User: The target is Killer suppression protein from Chloroflexota.

Target sequence: MDVYFASERLAKLLQTPRACTREFGPANAKWIPRRLDNLRFAANLHVMYSLPGGLHPLHGDRAETFAIKLQHGYRLIIAPADTPPPRKPDGGLDLEAIRSVTVLAVEDYHD

Starting minibinder: MTLEELQRLIDEARPIFQEHIARLEAQGGSPDIERRMEQLASAFGDMVAEMIERYRREQAARQ

A model of the two together, with the target as the first chain:
């Protein structure tokens, strides 16, 4: 898939190993690039359900965004890049038609 | 996941990986480009290994 970032600063942060180590620790400095490459090699968003880290839909004011597991309670937060996103007839997202994503954040999901 | 699903996921990912490698090869053979190609190949190999390991764990859990 095509992988975009919400900002140039976020793109630099997540693609610089030393910065990742400072912000997210040494384990996630290895796993963030690995999850980004998983997204790059996946044909569509639905494939992520079959990969380690999974694909976890978020709800409420963060509906139609997704979390991918990292280490130590961190998550990679992504959304479909297309506006509007591809949808099924029932109105739900068509994950097999989503071939571009935007990385929104890396977040600590409470310990 | 079935063995057929595992094979399909790998086969779908391989040409995408090869396209990324081909774009880097087109930029020349500088040490930075060669390092990035090695990083991509390692990442692809690790992703395949993770999918295989997940498949093995699921099969073992059924037995």
């Amino acid at each position: 898939m095509d992988v975009y970032f919400a900002s140039e600063r976020l793109a630099k942060l997540l693609q610089t190993p030393r910065a990742c180590t400072r912000e997210f620790g040494p384990a996630n400095a290895k796993w963030i690039p690995r999850r980004l490459d998983n997204l790059r090699f996946a044909a569509n968003l639905h494939v992520m359900y079959s990969l380690p880290g999974g694909l976890h839909p978020l709800h409420g004011d963060r509906a139609e965004t997704f979390a991918i597991k990292l280490q130590h309670g961190y998550r990679l937060i992504i959304a479909p890049a297309d506006t509007p996103p591809p949808r099924k007839p029932d109105g739900g997202l068509d994950l097999e038609a989503i071939r571009s994503v935007t990385v929104l954040a890396v977040e600590d999901y409470h310990d | 996941m079935t063995l057929e699903e595992l094979q399909r996921l790998i086969d779908e990912a391989r040409p995408i990986f090869q396209e990324h490698i081909a774009r880097l090869e087109a930029q020349g053979g500088s040490p930075d480009i060669e390092r990035r190609m090695e990083q991509l190949a390692s990442a692809f190999g690790d992703m395949v290994a993770e999918m295989i390991e997940r498949y093995r764990r699921e099969q073992a859990a059924r037995q």

All structures and effects on binding here are model predictions, with nothing measured.

What does the first round, binder alanine 41 to threonine, do?

Expert: It gives a large predicted gain and becomes the parent sequence. The contacts don't explain why: neither residue at this helix 2 position steadily touches the target, and binder Asp46 even loses its salt bridge to target Arg34.

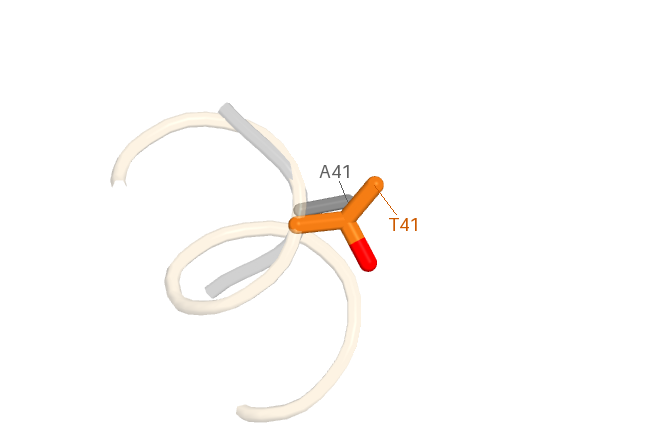
Alanine 41 to threonine, with the old side chain gray and the new one orange; target residues, blue when drawn, are out of range. These views use one predicted model apiece and draw its polar contacts as dashes; some don't hold up in repeat predictions, and the text doesn't count them.

User: What about aspartate 11 to glutamate, in helix 1?

Expert: Predicted binding is weaker, so Asp11 stays. Neither side chain has a steady target contact, leaving the cause unclear. Binder Asp46 regains its salt bridge to target Arg34, so that bridge alone seems a poor guide.

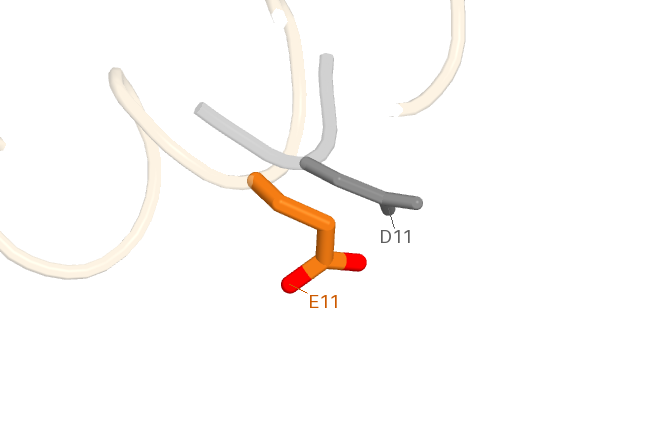
Binder aspartate 11 to glutamate.

User: And glutamine 39 to lysine, in helix 2?

Expert: It underperforms in silico and is dropped. Binder Gln39 grazes target Asp37, while lysine, despite its complementary charge, finds no steady partner.

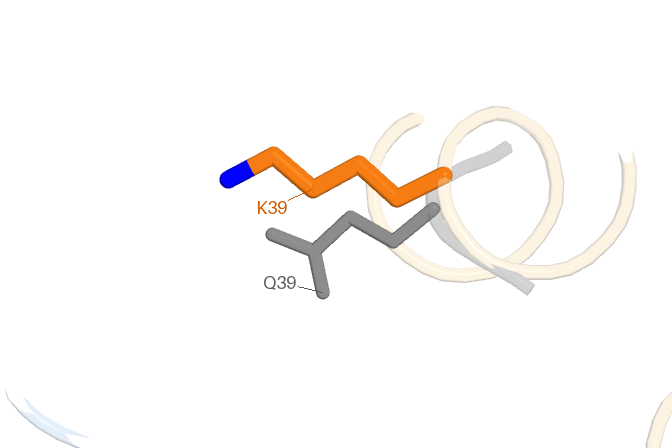
Binder glutamine 39 to lysine.

User: How do phenylalanine 44 to valine and aspartate 46 to glutamate fare together?

Expert: They bring a large predicted loss, and the parent sequence stands. In its helix 2, Phe44 rests against target Phe41 and Asp46 brushes target Arg34. The variant cannot be placed reliably. Small, branched valine may fail to replace the aromatic packing, but the mutations aren't separated.

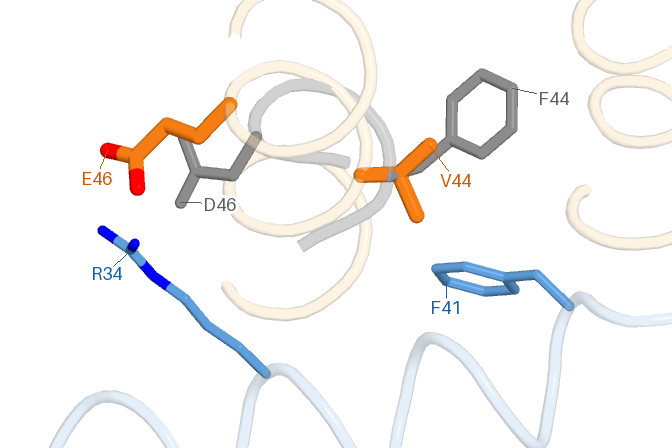
Phenylalanine 44 to valine and aspartate 46 to glutamate, overlaid on the parent's pose beside target Arg34 and Phe41.

User: What about alanine 13 to glutamine with arginine 54 to methionine?

Expert: This design is more likely to bind, by the model, and both mutations carry forward. In binder helix 1, Ala13 touches target Phe41, whereas Gln13 hydrogen-bonds to the backbone of target Ala43 and meets target Val47. In helix 2, Met54 trades arginine's hydrogen bond to the target Ser50 backbone for packing across target Ser50, Leu51 and Pro52. A flexible nonpolar chain plausibly suits that patch, though either mutation could drive the gain.

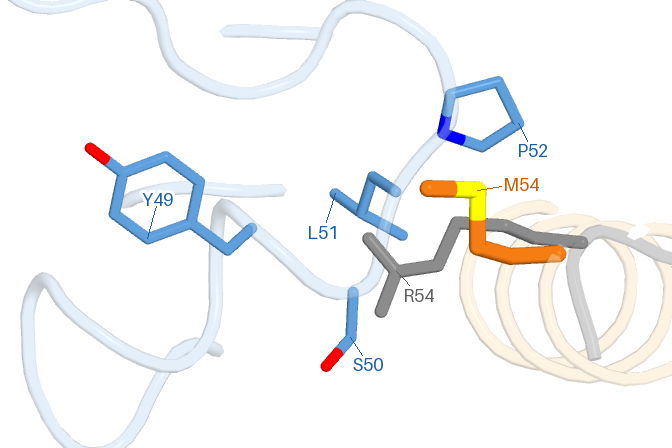
Arginine 54 to methionine near target Ser50, Leu51 and Pro52, with the earlier binder overlaid on the variant's pose.

User: And glutamine 13 to aspartate with methionine 54 back to arginine?

Expert: Predicted binding is much weaker, so neither is kept. Binder Asp13 retains the backbone bond to target Ala43 but touches target Ala42 instead of Val47. Binder Arg54 bonds to the target Tyr49 backbone and leaves target Leu51 and Pro52. Charges beside these nonpolar surfaces may cost more than the hydrogen bonds repay.

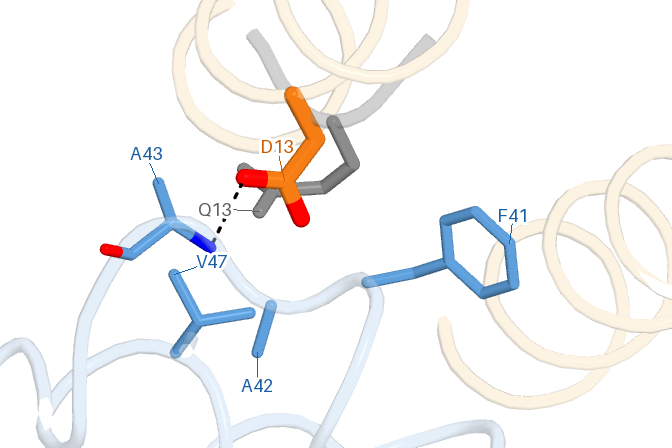
Glutamine 13 to aspartate near target Phe41, Ala42, Ala43 and Val47.

User: What happens with phenylalanine 44 to isoleucine and methionine 51 to histidine?

Expert: The pair underperforms badly in silico and is discarded. The parent's Phe44 and Met51 lie against target Phe41 and Leu51 respectively; the variant has no dependable bound arrangement. Losing the aromatic ring, or putting polar histidine against leucine, could be responsible.

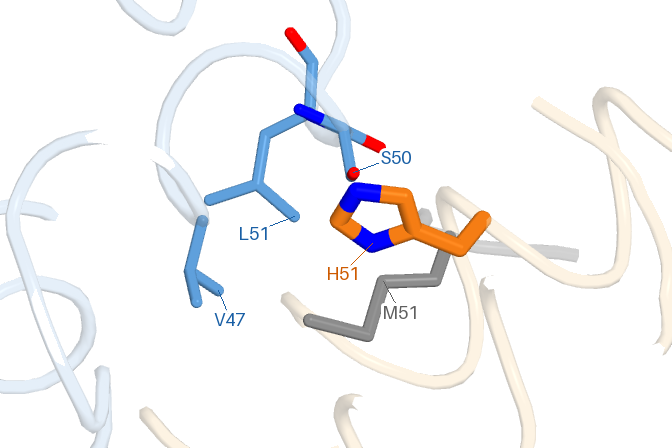
Methionine 51 to histidine, overlaid on the parent's pose beside target Val47, Ser50 and Leu51.

User: This round pairs glutamate 50 to isoleucine with arginine 57 to methionine. What follows?

Expert: A large predicted loss, leaving the parent sequence unchanged. Late in binder helix 2, Glu50 forms salt bridges with target Arg34 and Arg35, while Arg57 only skims target Pro52. The variant's placement is uncertain. Isoleucine cannot pair with those arginines, a plausible cause that isn't isolated here.

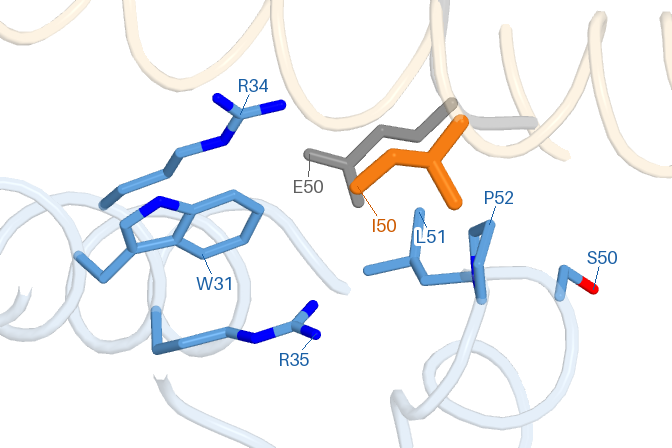
Glutamate 50 to isoleucine, overlaid on the parent's pose beside target Trp31, Arg34, Arg35 and Pro52.

User: What does binder alanine 43 to asparagine do?

Expert: It outperforms in silico and joins the parent sequence. Alanine at this helix 2 position touches target Asp37 and Phe41. Asparagine lies against target Arg34 and Asp37 and hydrogen-bonds to the latter, suggesting that an amide suits this charged patch. Other contacts shift too, with binder Met47 reaching target Pro52.

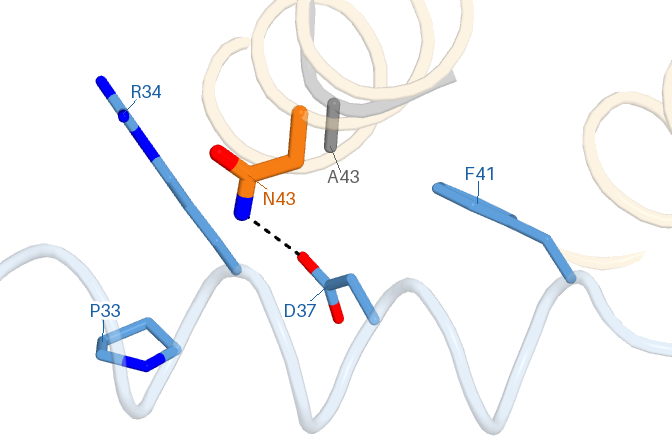
Alanine 43 to asparagine near target Arg34, Asp37 and Phe41.

User: And proline 31 to glutamate?

Expert: Predicted binding is about the same, so Pro31 stays. Neither residue, early in binder helix 2, steadily contacts the target.

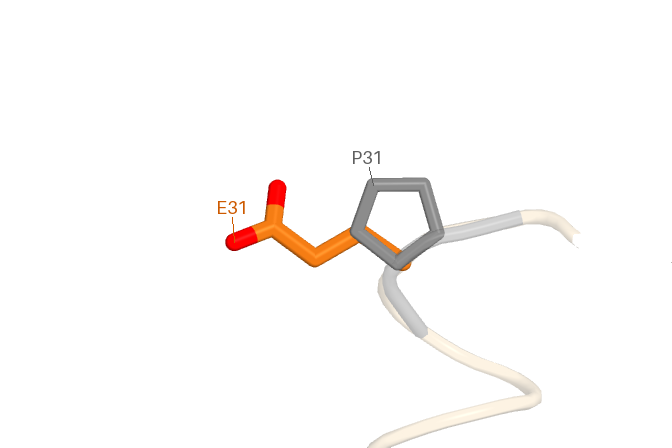
Binder proline 31 to glutamate.

User: How about asparagine 43 to serine with methionine 54 to arginine?

Expert: The variant is less likely to bind, by the model, and is set aside. Binder Ser43 keeps the hydrogen bond to target Asp37 but touches target Phe41 instead of Arg34. Binder Arg54 again exchanges target Leu51 and Pro52 for Ser50 and the Tyr49 backbone. The lost nonpolar packing may matter, although serine could contribute.

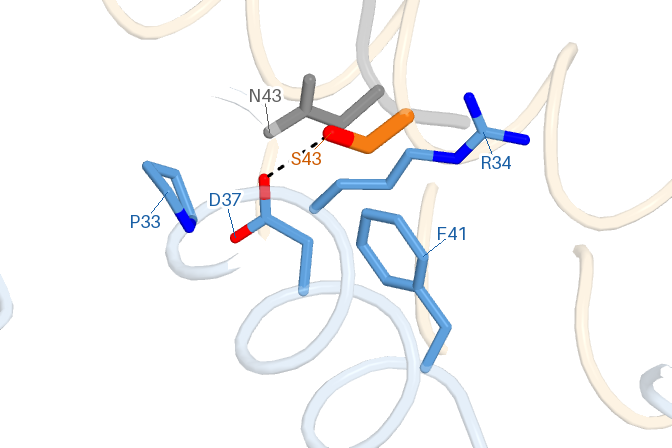
Asparagine 43 to serine near target Arg34, Asp37 and Phe41.

User: And methionine 54 to leucine?

Expert: It performs about equally in silico, and Met54 remains. Leucine keeps the contact with target Leu51 and touches target Ser50 in place of Pro52. This suggests that nonpolar character matters more here than methionine's exact shape.

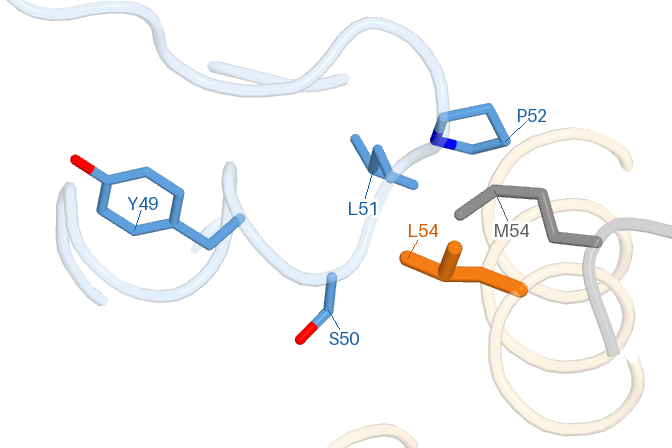
Methionine 54 to leucine near target Ser50, Leu51 and Pro52.

User: What about isoleucine 16 to arginine with arginine 36 to glutamate?

Expert: The result is a predicted loss, so neither carries forward. In binder helix 1, Ile16 covers target Phe41 and Ala43, while arginine keeps only Phe41. In helix 2, Arg36 forms a salt bridge with target Asp37 but sits near the like charge of target Arg40; glutamate engages neither. Either lost contact might explain the result.

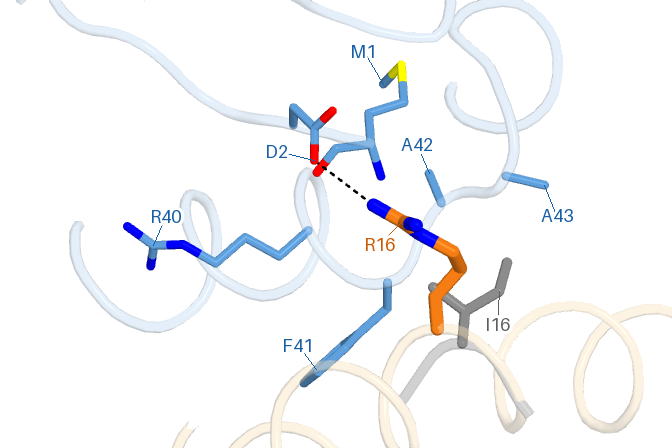
Isoleucine 16 to arginine near target Arg40, Phe41 and Ala43.

User: And leucine 3 to lysine with phenylalanine 17 to methionine?

Expert: Predicted binding is stronger, and both helix 1 mutations enter the parent sequence. Binder position 3 has no steady target contact either way. Met17 meets target Phe41 as Phe17 does, and binder Asn43 now touches that ring too. Flexible methionine may let the ring settle better, but the credit can't be assigned.

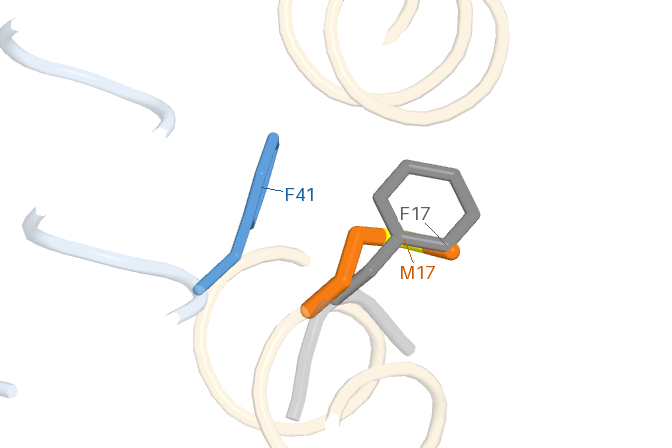
Phenylalanine 17 to methionine beside target Phe41.

User: What does isoleucine 16 to leucine do?

Expert: It underperforms in silico, so Ile16 stays. Both residues contact target Phe41 and Ala43, but binder Asn43 loses touch with Phe41. Isoleucine's branching may fit this surface better.

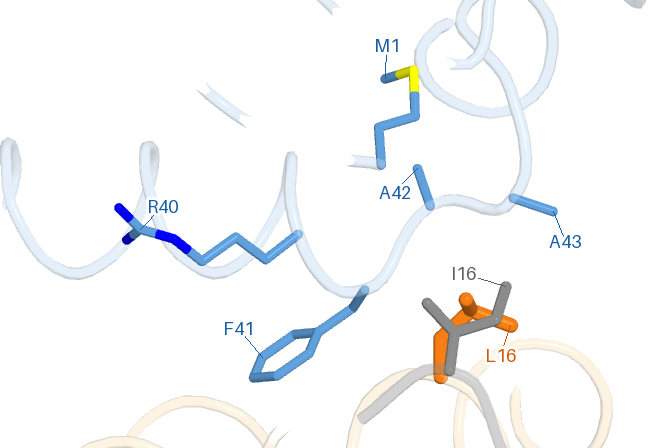
Isoleucine 16 to leucine near target Phe41 and Ala43.

User: How about leucine 40 to valine with methionine 47 to glutamine?

Expert: By the model, this variant is far less likely to bind, and it is dropped. In the parent's helix 2, Leu40 contacts target Asp37 and Phe41, and Met47 spans target Asn38, Phe41, Leu51 and Pro52. No trustworthy complex emerges for the variant. Shortening one side chain and making the other polar probably disrupts the nonpolar center, though their shares are unknown.

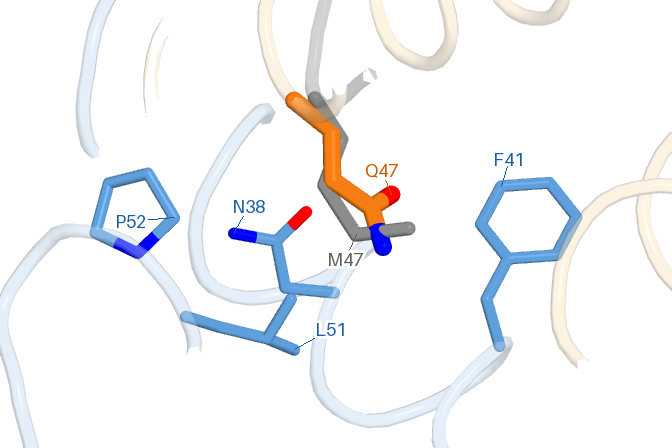
Methionine 47 to glutamine, overlaid on the parent's pose beside target Asn38, Phe41, Leu51 and Pro52.

User: And glutamine 13 to tryptophan?

Expert: The predicted loss is large, so binder Gln13 stays. Glutamine hydrogen-bonds to the target Ala43 backbone, while the tryptophan variant cannot be positioned with confidence. Its ring may be too bulky for a site that accommodates alanine, aspartate and glutamine.

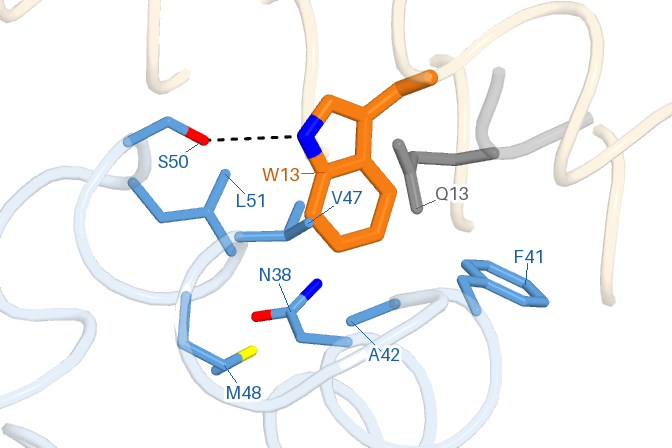
Glutamine 13 to tryptophan, overlaid on the parent's pose beside target Phe41, Ala42 and Val47.

User: Which design comes out best overall?

Expert: This one: MTKEELQRLIDEQRPIMQEHIARLEAQGGSPDIERRMEQLTSNFGDMVAEMIEMYRREQAARQ

It carries leucine 3 to lysine, alanine 13 to glutamine, phenylalanine 17 to methionine, alanine 41 to threonine, alanine 43 to asparagine and arginine 54 to methionine. Predicted binding is much stronger than at the start, and the interface is modelled with confidence.

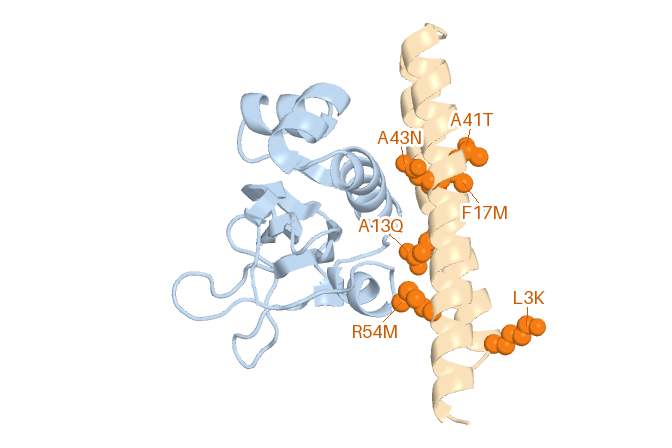
The whole final complex, with the target pale blue, the binder pale orange and the changed side chains as orange spheres.

User: What does this target want from a binder?

Expert: The predictions favor nonpolar side chains around target Phe41, supplied by binder Ile16, Met17, Leu40, Phe44 and Met47. They also favor covering target Leu51 and Pro52 with binder Met47, Met51 and Met54, with leucine comparable at 54.

Around that center, they favor amides and complementary charges: binder Gln13 to the target Ala43 backbone, binder Asn43 and Arg36 to target Asp37, and binder Glu50 to target Arg35. Threonine at binder position 41 is preferred without a clear structural reason.

They disfavor tryptophan at binder position 13, leucine at 16, glutamate at 11 and lysine at 39. On the less certain evidence of paired mutations, they also argue against shrinking binder Leu40 or Phe44, making 47 or 51 polar, placing charges at 13, 16 or 54, and removing the salt bridges of Arg36 or Glu50.